A binder at this site had to solve two chemical problems at once: covering a loop with exposed aromatic and aliphatic side chains, and pairing with the mixed charges of a neighbouring helix. The target was a bacterial polymerase beta nucleotidyltransferase domain-containing protein, and the binder was an antibody Fv, numbered sequentially along each chain. All structures and binding effects here came from computation, and none from measurement.

Target: MERIYEEIAKIGRRNRVQKIVLFGSRARNTNHEKSDIDIAVYGCDDFEQFQHEVEEQTWTLLQYDIIDMEQDGISEELKQEIKKDGVILYEKI

Starting Fv: VH: QVQLQESGPGLVKPSETLSLTCTVSGYTITPDYMWNWIRQPFGKGLEWMGYITYDGRTKFNPSLKNRVTISRDTSKNQFSLKLSSVTAADTAVYYCARGEPETDIFYWGQGTTVTVSS VL: DIQMTQSPSSLSASVGDRVTITCRASQDISSYLNWYQQKPGKAPKLLIYYASSLQSGVPSRFSGSGSGTDYTFTISSLQPEDIATYFCQQYFTLPLTFGGGTKLEIK

Computed backbone of the complex, before any changes:
Amino acid sequence: MERIYEEIAKIGRRNRVQKIVLFGSRARNTNHEKSDIDIAVYGCDDFEQFQHEVEEQTWTLLQYDIIDMEQDGISEELKQEIKKDGVILYEKI
Amino acid sequence: QVQLQESGPGLVKPSETLSLTCTVSGYTITPDYMWNWIRQPFGKGLEWMGYITYDGRTKFNPSLKNRVTISRDTSKNQFSLKLSSVTAADTAVYYCARGEPETDIFYWGQGTTVTVSS
Amino acid sequence: DIQMTQSPSSLSASVGDRVTITCRASQDISSYLNWYQQKPGKAPKLLIYYASSLQSGVPSRFSGSGSGTDYTFTISSLQPEDIATYFCQQYFTLPLTFGGGTKLEIK
């Protein structure tokens, strides 16, 4: 798992995103071996490019659930889940 | 013991499609692995071409620019490679290999030589 | 793509010599690197994984070290059966990429 998180952080840096946060069962350590990788991305100008690179370049059998936090309609429940349990994978200094 | 064996034509004409099949024995194609094609052009290094998963998801080396198709037939315990629009640069030994991302250990087939020539 | 630059491309050494081969990655691969041995007409054989871990059944004269972008493969005392081509492979990110190889010959 650390290799995959390191890959995602590197993709975030070269796409100049502000922050990437792991959420969901993997962030809570309640996941199963095959659980999705749930990540939220902040300050991403080209979300489609970021999503494409994460999905195409990471060497894993696991699937992603990638949320663009700049879109309209992000639920308050999701924001609170990320605040409570989120694990920062990347943050621009 | 897992065994992988490549099969297909050893000679392919330029501009045609190269087609190979990997037959897996001693193990069933399962969801826990990637099923890869890797080639080694004569006098050059190895090149990863792509993989397919049990449920049919594929990833390909961008350097091959949509010329690659990988498919599987789980009932025959086989997966296959097609490489379109071949040139002399595609002459190589072609390997199939089972990969596991957590350990990244490939179990390699024997390899088969494909020559692209008129 | 992560380019793997391997050196030397060929090497001639005597039985009993210490042999050193290097790979440099174009970017940090965090030790996600394998070393393979390939004899003529045969598929590659994994010797070292995760930069320094010896694969089961591989003689202890083979070793690997390094981190970040710079990795080293060593045969502590060369044996006649070690004639082969050796190459590295990164598995940090797709596409998976390989070093150009080092052809090892006995003097």

Binder residues are labelled heavy or light; residues without a chain label belong to the target. The best design at any point was the incumbent, and each variant was made from it.

The first variant changed heavy P to D at position 101 and D to T at 104, and light Y to S at 91 and F to R at 92. Heavy P101 had covered W59 and L61, heavy D104 had hydrogen-bonded to W59, and the light aromatics had lain along the helix from R3 to K10. The mutations weakened predicted binding. No reliable pose emerged, perhaps because so much nonpolar surface had turned polar.

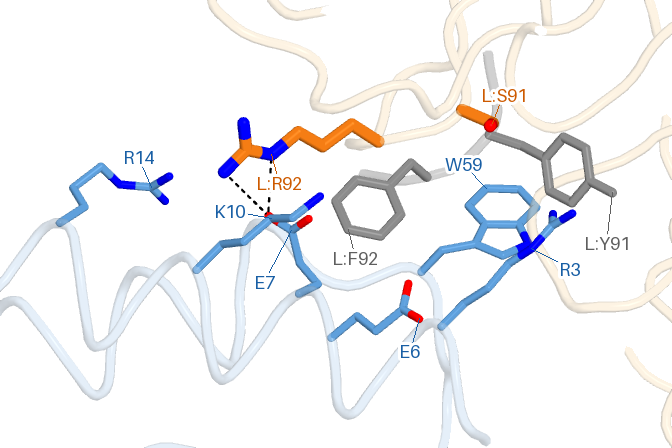
Light F92R and Y91S near target R3, E6, E7 and K10, with old side chains gray, new ones orange and target residues blue. In every panel, a dashed line is a polar contact in that particular model; the text counts only contacts that most of the models share.

Next came light Y to F at position 32 and F to M at 92. Light Y32 had rested on R3 and bonded to its backbone, while light F92 had covered E6, E7 and K10. Predicted affinity sank below the incumbent's. The pose was uncertain, and either the lost hydroxyl or the lost ring could have mattered.

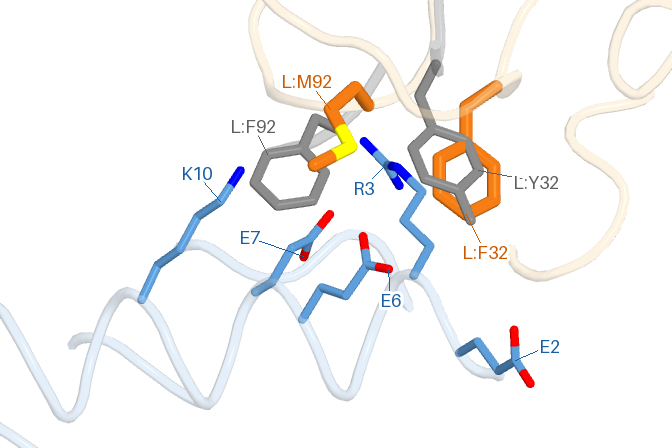
Light F92M and Y32F beside target R3, E6, E7 and K10.

The third variant took heavy Y to F at position 51, G to A at 99 and E to D at 100, with light T to S at 93. Heavy Y51 had touched W59, light T93 had hydrogen-bonded to E7 and Q57, and the others had lacked steady contacts. The modelled interaction benefited greatly, making this the incumbent. Heavy F51 stayed on W59, heavy A99 joined it, and heavy D104 gained a salt bridge to R3, although light S93 only grazed its former partners. A snugger nonpolar setting for the tryptophan was a plausible cause, but no mutation was isolated.

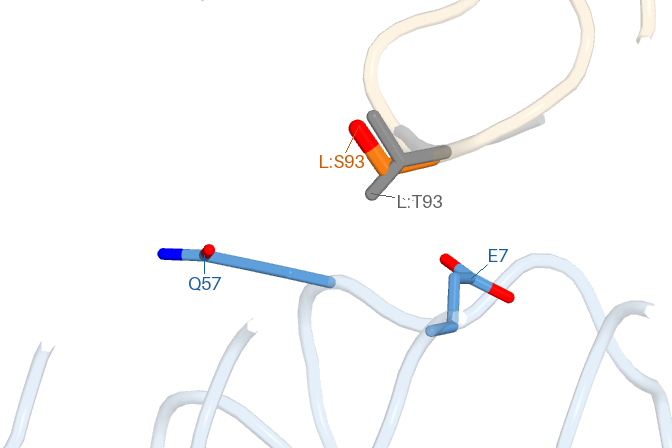
Light T93S beside target E7 and Q57.

Heavy M to A at position 34 was paired with light S to N at 31. The methionine had spanned W59, T60 and L61; the serine had had no steady partner. The pair was flagged for a predicted affinity gain and was carried forward. Heavy A34 touched only W59 and light N31 stayed free. Heavy F51 reached L61 and heavy P101 returned to W59 and the R3 backbone, though the R3 salt bridge went. The smaller side chain may have let the target loop settle better.

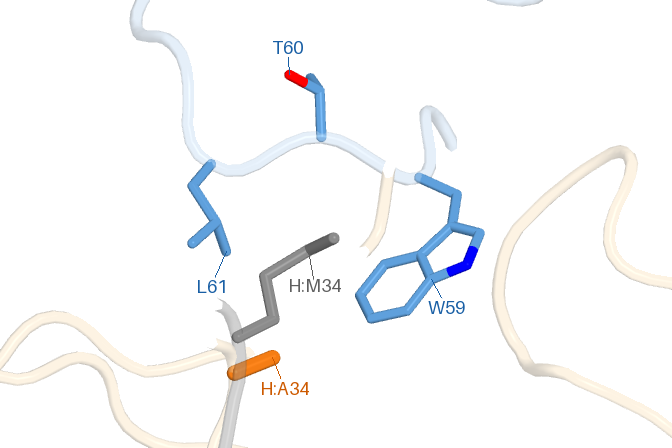
Heavy M34A beside target W59, T60 and L61.

Heavy N to R at position 36 then accompanied light Y to M at 32, L to T at 94 and L to Y at 96. Heavy N36 had brushed W59, both leucines had packed against it, and light Y32 had engaged R3 and E6. This variant was expected to grip far more loosely than the incumbent. It had no dependable pose; bulky arginine and tyrosine may have crowded W59.

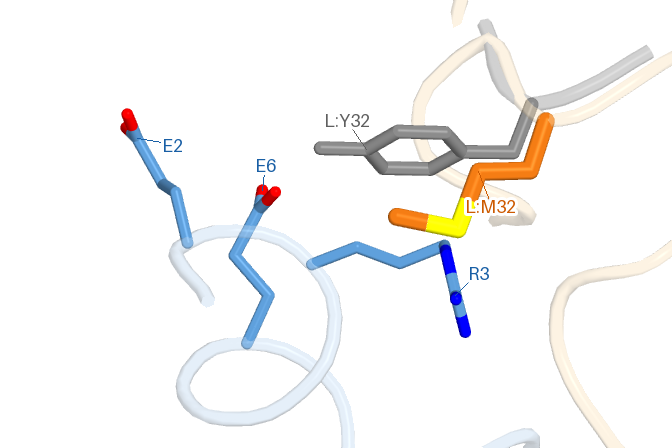
Light Y32M, overlaid on the earlier pose, with target E2, R3 and E6.

Light Y to W at position 32 and F to Y at 92 altered the rings lying over R3, E6, E7 and K10. Together they weakened predicted binding. Yet light W32 kept the tyrosine's contacts and light Y92 added a hydrogen bond to the E6 backbone, so the contacts did not explain the loss.

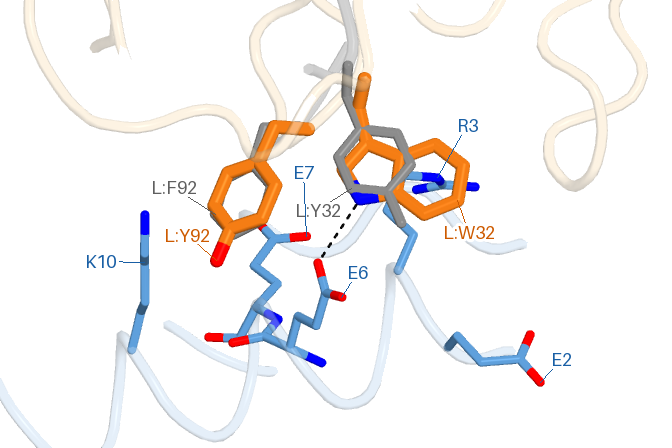
Light F92Y and Y32W with target R3, E6, E7 and K10.

Light Q to T at position 27 came with light Q to E at 55. The former glutamine had skimmed R14, and the latter had held no steady contact. Computed affinity stayed about level, and the incumbent was retained. Light T27 hydrogen-bonded to K10 while light E55 remained unengaged; an exposed bond that competes with water may have been worth little.

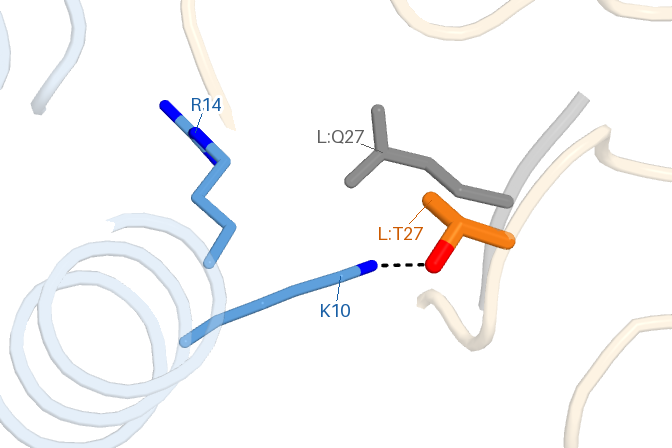
Light Q27T near target K10 and R14.

Another variant combined heavy T to Q at position 53 with light D to L at 28, F to L at 92 and L to K at 94. Heavy T53 had touched L61, light D28 had salt-bridged K10, light F92 had covered the helix, and light L94 had lain along Q57 to W59. The predicted interaction suffered badly, with no credible pose. Removing a charge partner and placing lysine against the loop were both possible causes.

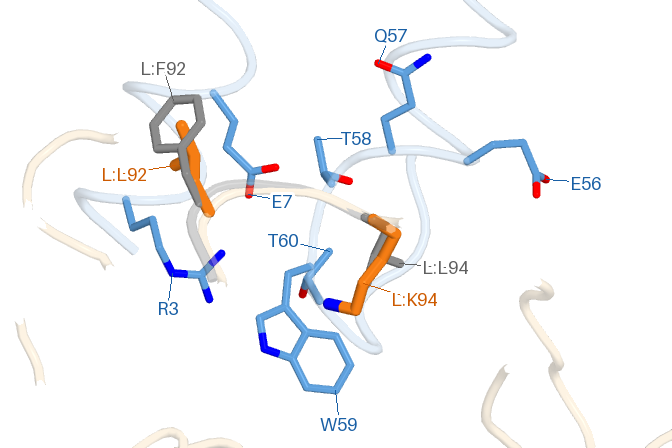
Light F92L and L94K, overlaid on the earlier pose, near target E7, Q57, T58 and W59.

Light S to K at position 30 and L to D at 96 replaced a hydrogen-bond partner of K10 and a packing partner of W59. The flag was for a large predicted affinity loss. No pose was trustworthy, but lysine beside lysine and a carboxylate against an indole both looked costly.

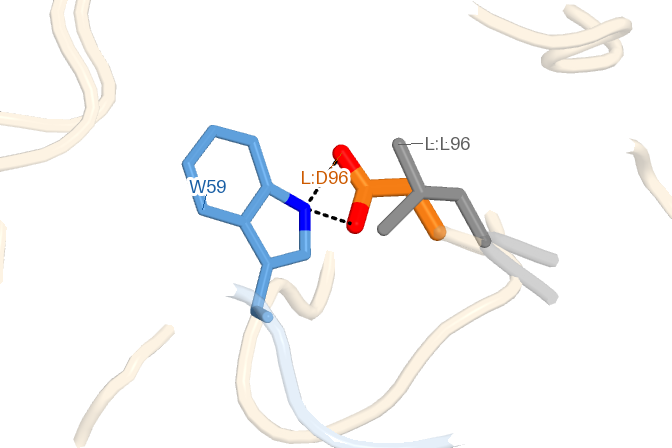
Light L96D beside target W59.

Heavy D to H at position 32 and A to I at 99 were tried with light D to S at 28 and Y to W at 32. These residues had, respectively, grazed K34 and L61, touched W59, salt-bridged K10, and engaged R3 and E6. The modelled grip became much looser than the incumbent's. Heavy I99 still met W59, but light S28 offered K10 only hydrogen bonding, light W32 lacked the E6 bond, and heavy E102 approached the like-charged E33. Poorer polar pairing may have contributed.

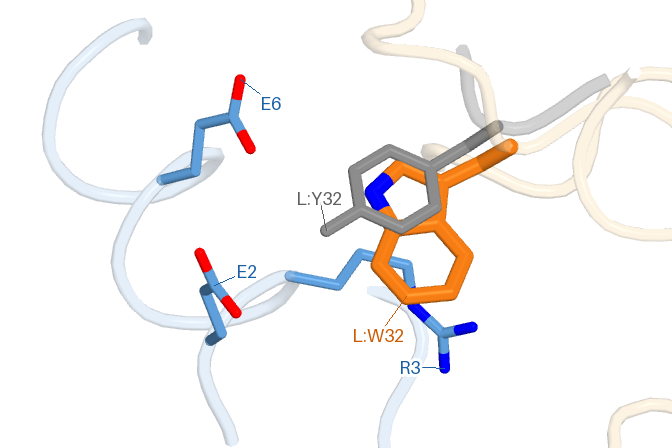
Light Y32W with target E2, R3 and E6.

Heavy A to E at position 99 and D to Y at 104 changed residues that had packed on and hydrogen-bonded to W59, respectively. They sharply weakened predicted binding and left the pose unresolved. The tryptophan probably tolerated neither a charge pressed against it nor the loss of its acceptor, though these effects were not separated.

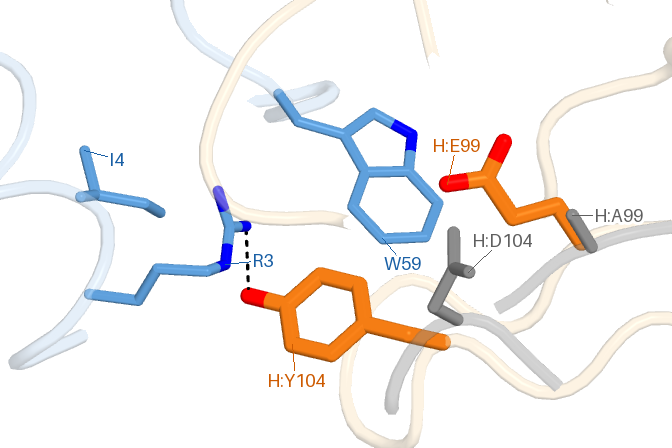
Heavy D104Y and A99E near target R3, I4 and W59.

Heavy T to S at position 28 went in with light Q to T at 27, I to M at 29 and S to G at 30. Heavy T28 had been unengaged; the light residues had skimmed R14, skimmed K10 and bonded to K10, respectively. Predicted affinity rose, and this became the incumbent. Light T27 now bonded to and packed on K10, while the other new residues made little or no contact. Elsewhere, heavy P31 bonded to K34 and heavy Y54 met K34 and L61, although heavy F51 and K59 shed some contacts. Since light T27 had earlier appeared in a neutral variant, an indirect shift in fit seemed likelier than a gain from that residue alone.

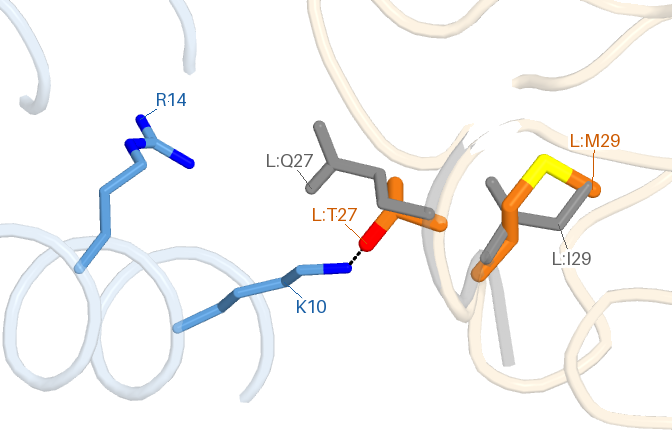
Light Q27T and I29M near target K10 and R14.

Heavy P to D at position 101 was then combined with light Y to R at 91, F to V at 92 and L to G at 94. Heavy P101 and light L94 had lined the W59 loop, and the aromatics had covered the helix. The computed interaction suffered severely. No convincing pose remained, consistent with stripping packing from both surfaces.

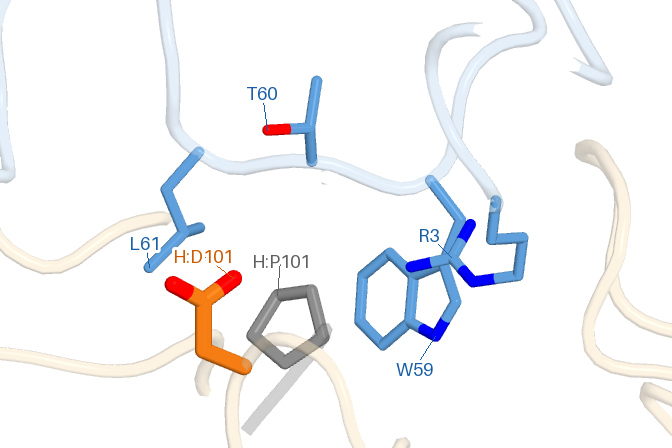
Heavy P101D, overlaid on the earlier pose, with target R3, W59, T60 and L61.

Heavy R to N at position 57 and P to I at 101 joined light Y to Q at 32 and F to H at 92. The arginine had bonded to the L61 backbone and lain on Q63, the proline had bridged R3 and the loop, and the rings had rested on the helix. A steep affinity loss was flagged in the prediction. With the pose undetermined, the shorter reach of asparagine was only one suspect among several.

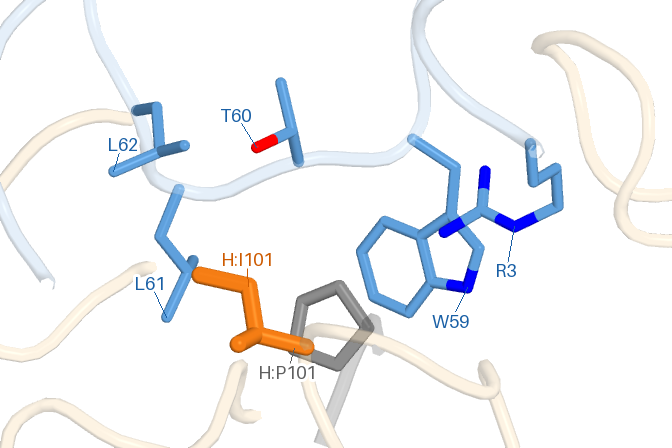
Heavy P101I, overlaid on the earlier pose, with target R3, W59, T60 and L61.

A further variant made heavy A to M at position 34 and R to K at 57, with light T to Q at 27 and S to R at 93. The old residues had contacted, in order, W59, L61 and Q63, K10, and, faintly, E7 and Q57. It was expected to hold the target far more loosely. No firm pose was found; added bulk at heavy 34 and light 93 may have obstructed the fit.

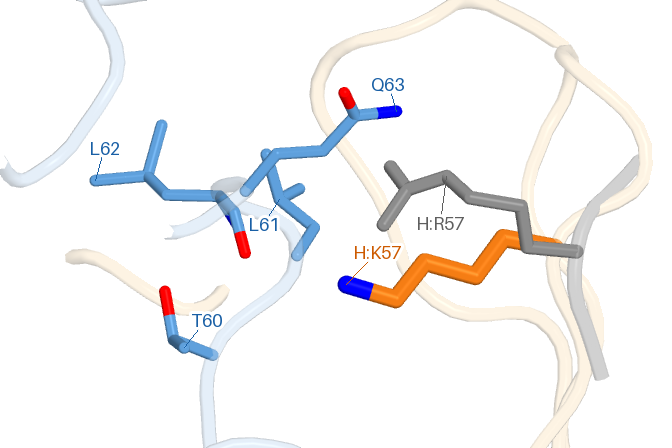
Heavy R57K near target T60, L61, L62 and Q63.

Heavy R to F at position 57 and E to L at 102 came with light S to T at 93 and L to E at 94. Heavy R57 and light L94 had bonded to the target backbone at L61 and Q57; the others had made glancing contacts. Predicted binding weakened greatly, without a reliable pose. Phenylalanine could not donate the arginine's hydrogen bond, and glutamate probably suited W59 poorly.

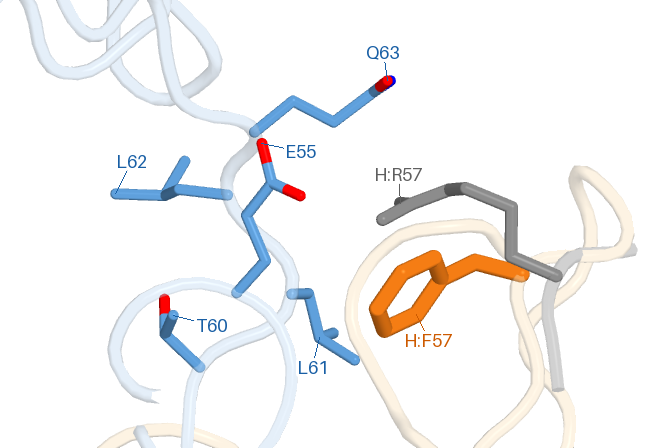
Heavy R57F, overlaid on the earlier pose, with target T60, L61 and Q63.

Heavy D to L at position 32, R to K at 57 and K to R at 59 were made with light T to Q at 27. The old residues had grazed L61, bonded to L61, bonded to E55 and held K10, respectively. Modelled affinity fell below the incumbent's. Heavy L32 packed on K34 and heavy R59 salt-bridged E56, but heavy K57 lost the backbone bond and heavy P31 and Y54 disengaged. Those losses apparently outweighed the gains.

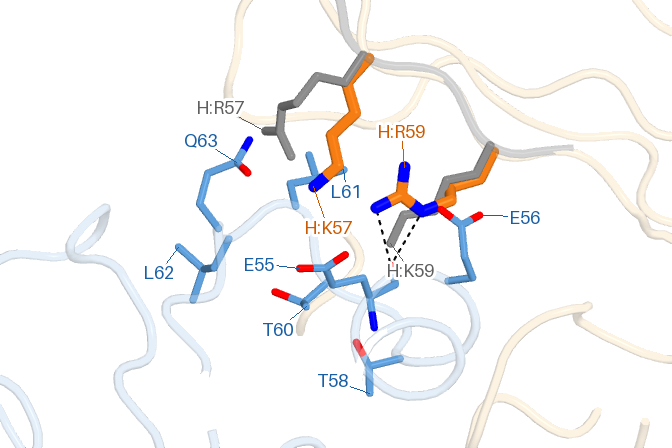
Heavy K59R and R57K with target E55, E56, L61 and Q63.

Heavy A to M at position 34 and R to K at 57 were also tried by themselves, replacing contacts with W59 and with L61 and Q63. The predicted interaction suffered heavily. Heavy M34 again spanned W59 to L61, but heavy K57 scarcely reached the target, heavy Y54 let go, and heavy P101 lost its bond to R3. Lysine seemed a poor substitute for the guanidinium, and methionine may have propped the surfaces apart.

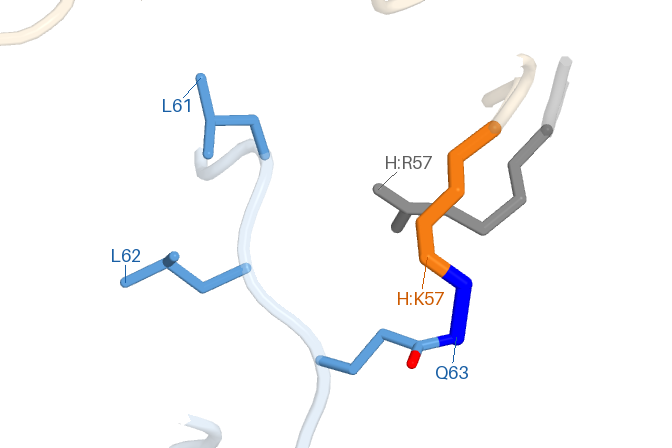
Heavy R57K near target L61, L62 and Q63.

The best design was therefore the twelfth variant, predicted to bind far better than the start, with a confidently modelled interface. It carried heavy T28S, M34A, Y51F, G99A and E100D, and light Q27T, I29M, S30G, S31N and T93S.

Final Fv: VH: QVQLQESGPGLVKPSETLSLTCTVSGYSITPDYAWNWIRQPFGKGLEWMGFITYDGRTKFNPSLKNRVTISRDTSKNQFSLKLSSVTAADTAVYYCARADPETDIFYWGQGTTVTVSS VL: DIQMTQSPSSLSASVGDRVTITCRASTDMGNYLNWYQQKPGKAPKLLIYYASSLQSGVPSRFSGSGSGTDYTFTISSLQPEDIATYFCQQYFSLPLTFGGGTKLEIK

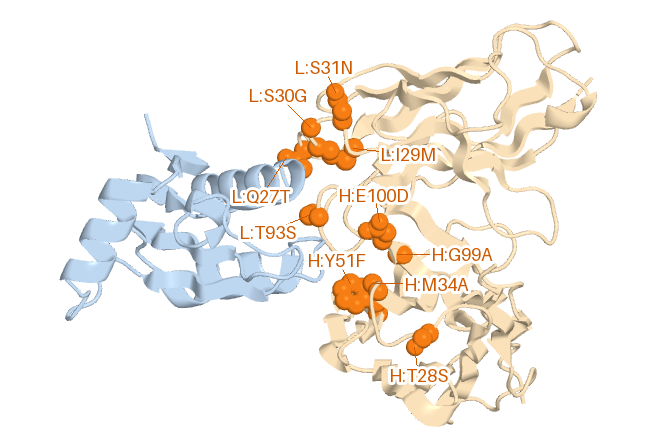
The final complex, target pale blue and binder pale orange, with side chains that differ from the start as orange spheres.

Overall, the predictions favored a close nonpolar enclosure for W59: alanines at heavy 34 and 99, heavy F51 and P101, and light L94 and L96, with heavy D104 as a hydrogen-bond acceptor. Beside it, they favored heavy T53 and Y54 against L61, and arginine at heavy 57 to reach its backbone. On the helix they favored aromatics, namely light Y32, Y91 and F92, with light T27 and D28 next to K10. Because mutations came in groups, these preferences remained inferences. The changes to avoid were new charge or bulk around W59, replacement of heavy R57 or P101, and substitution of the light-chain rings, even conservatively.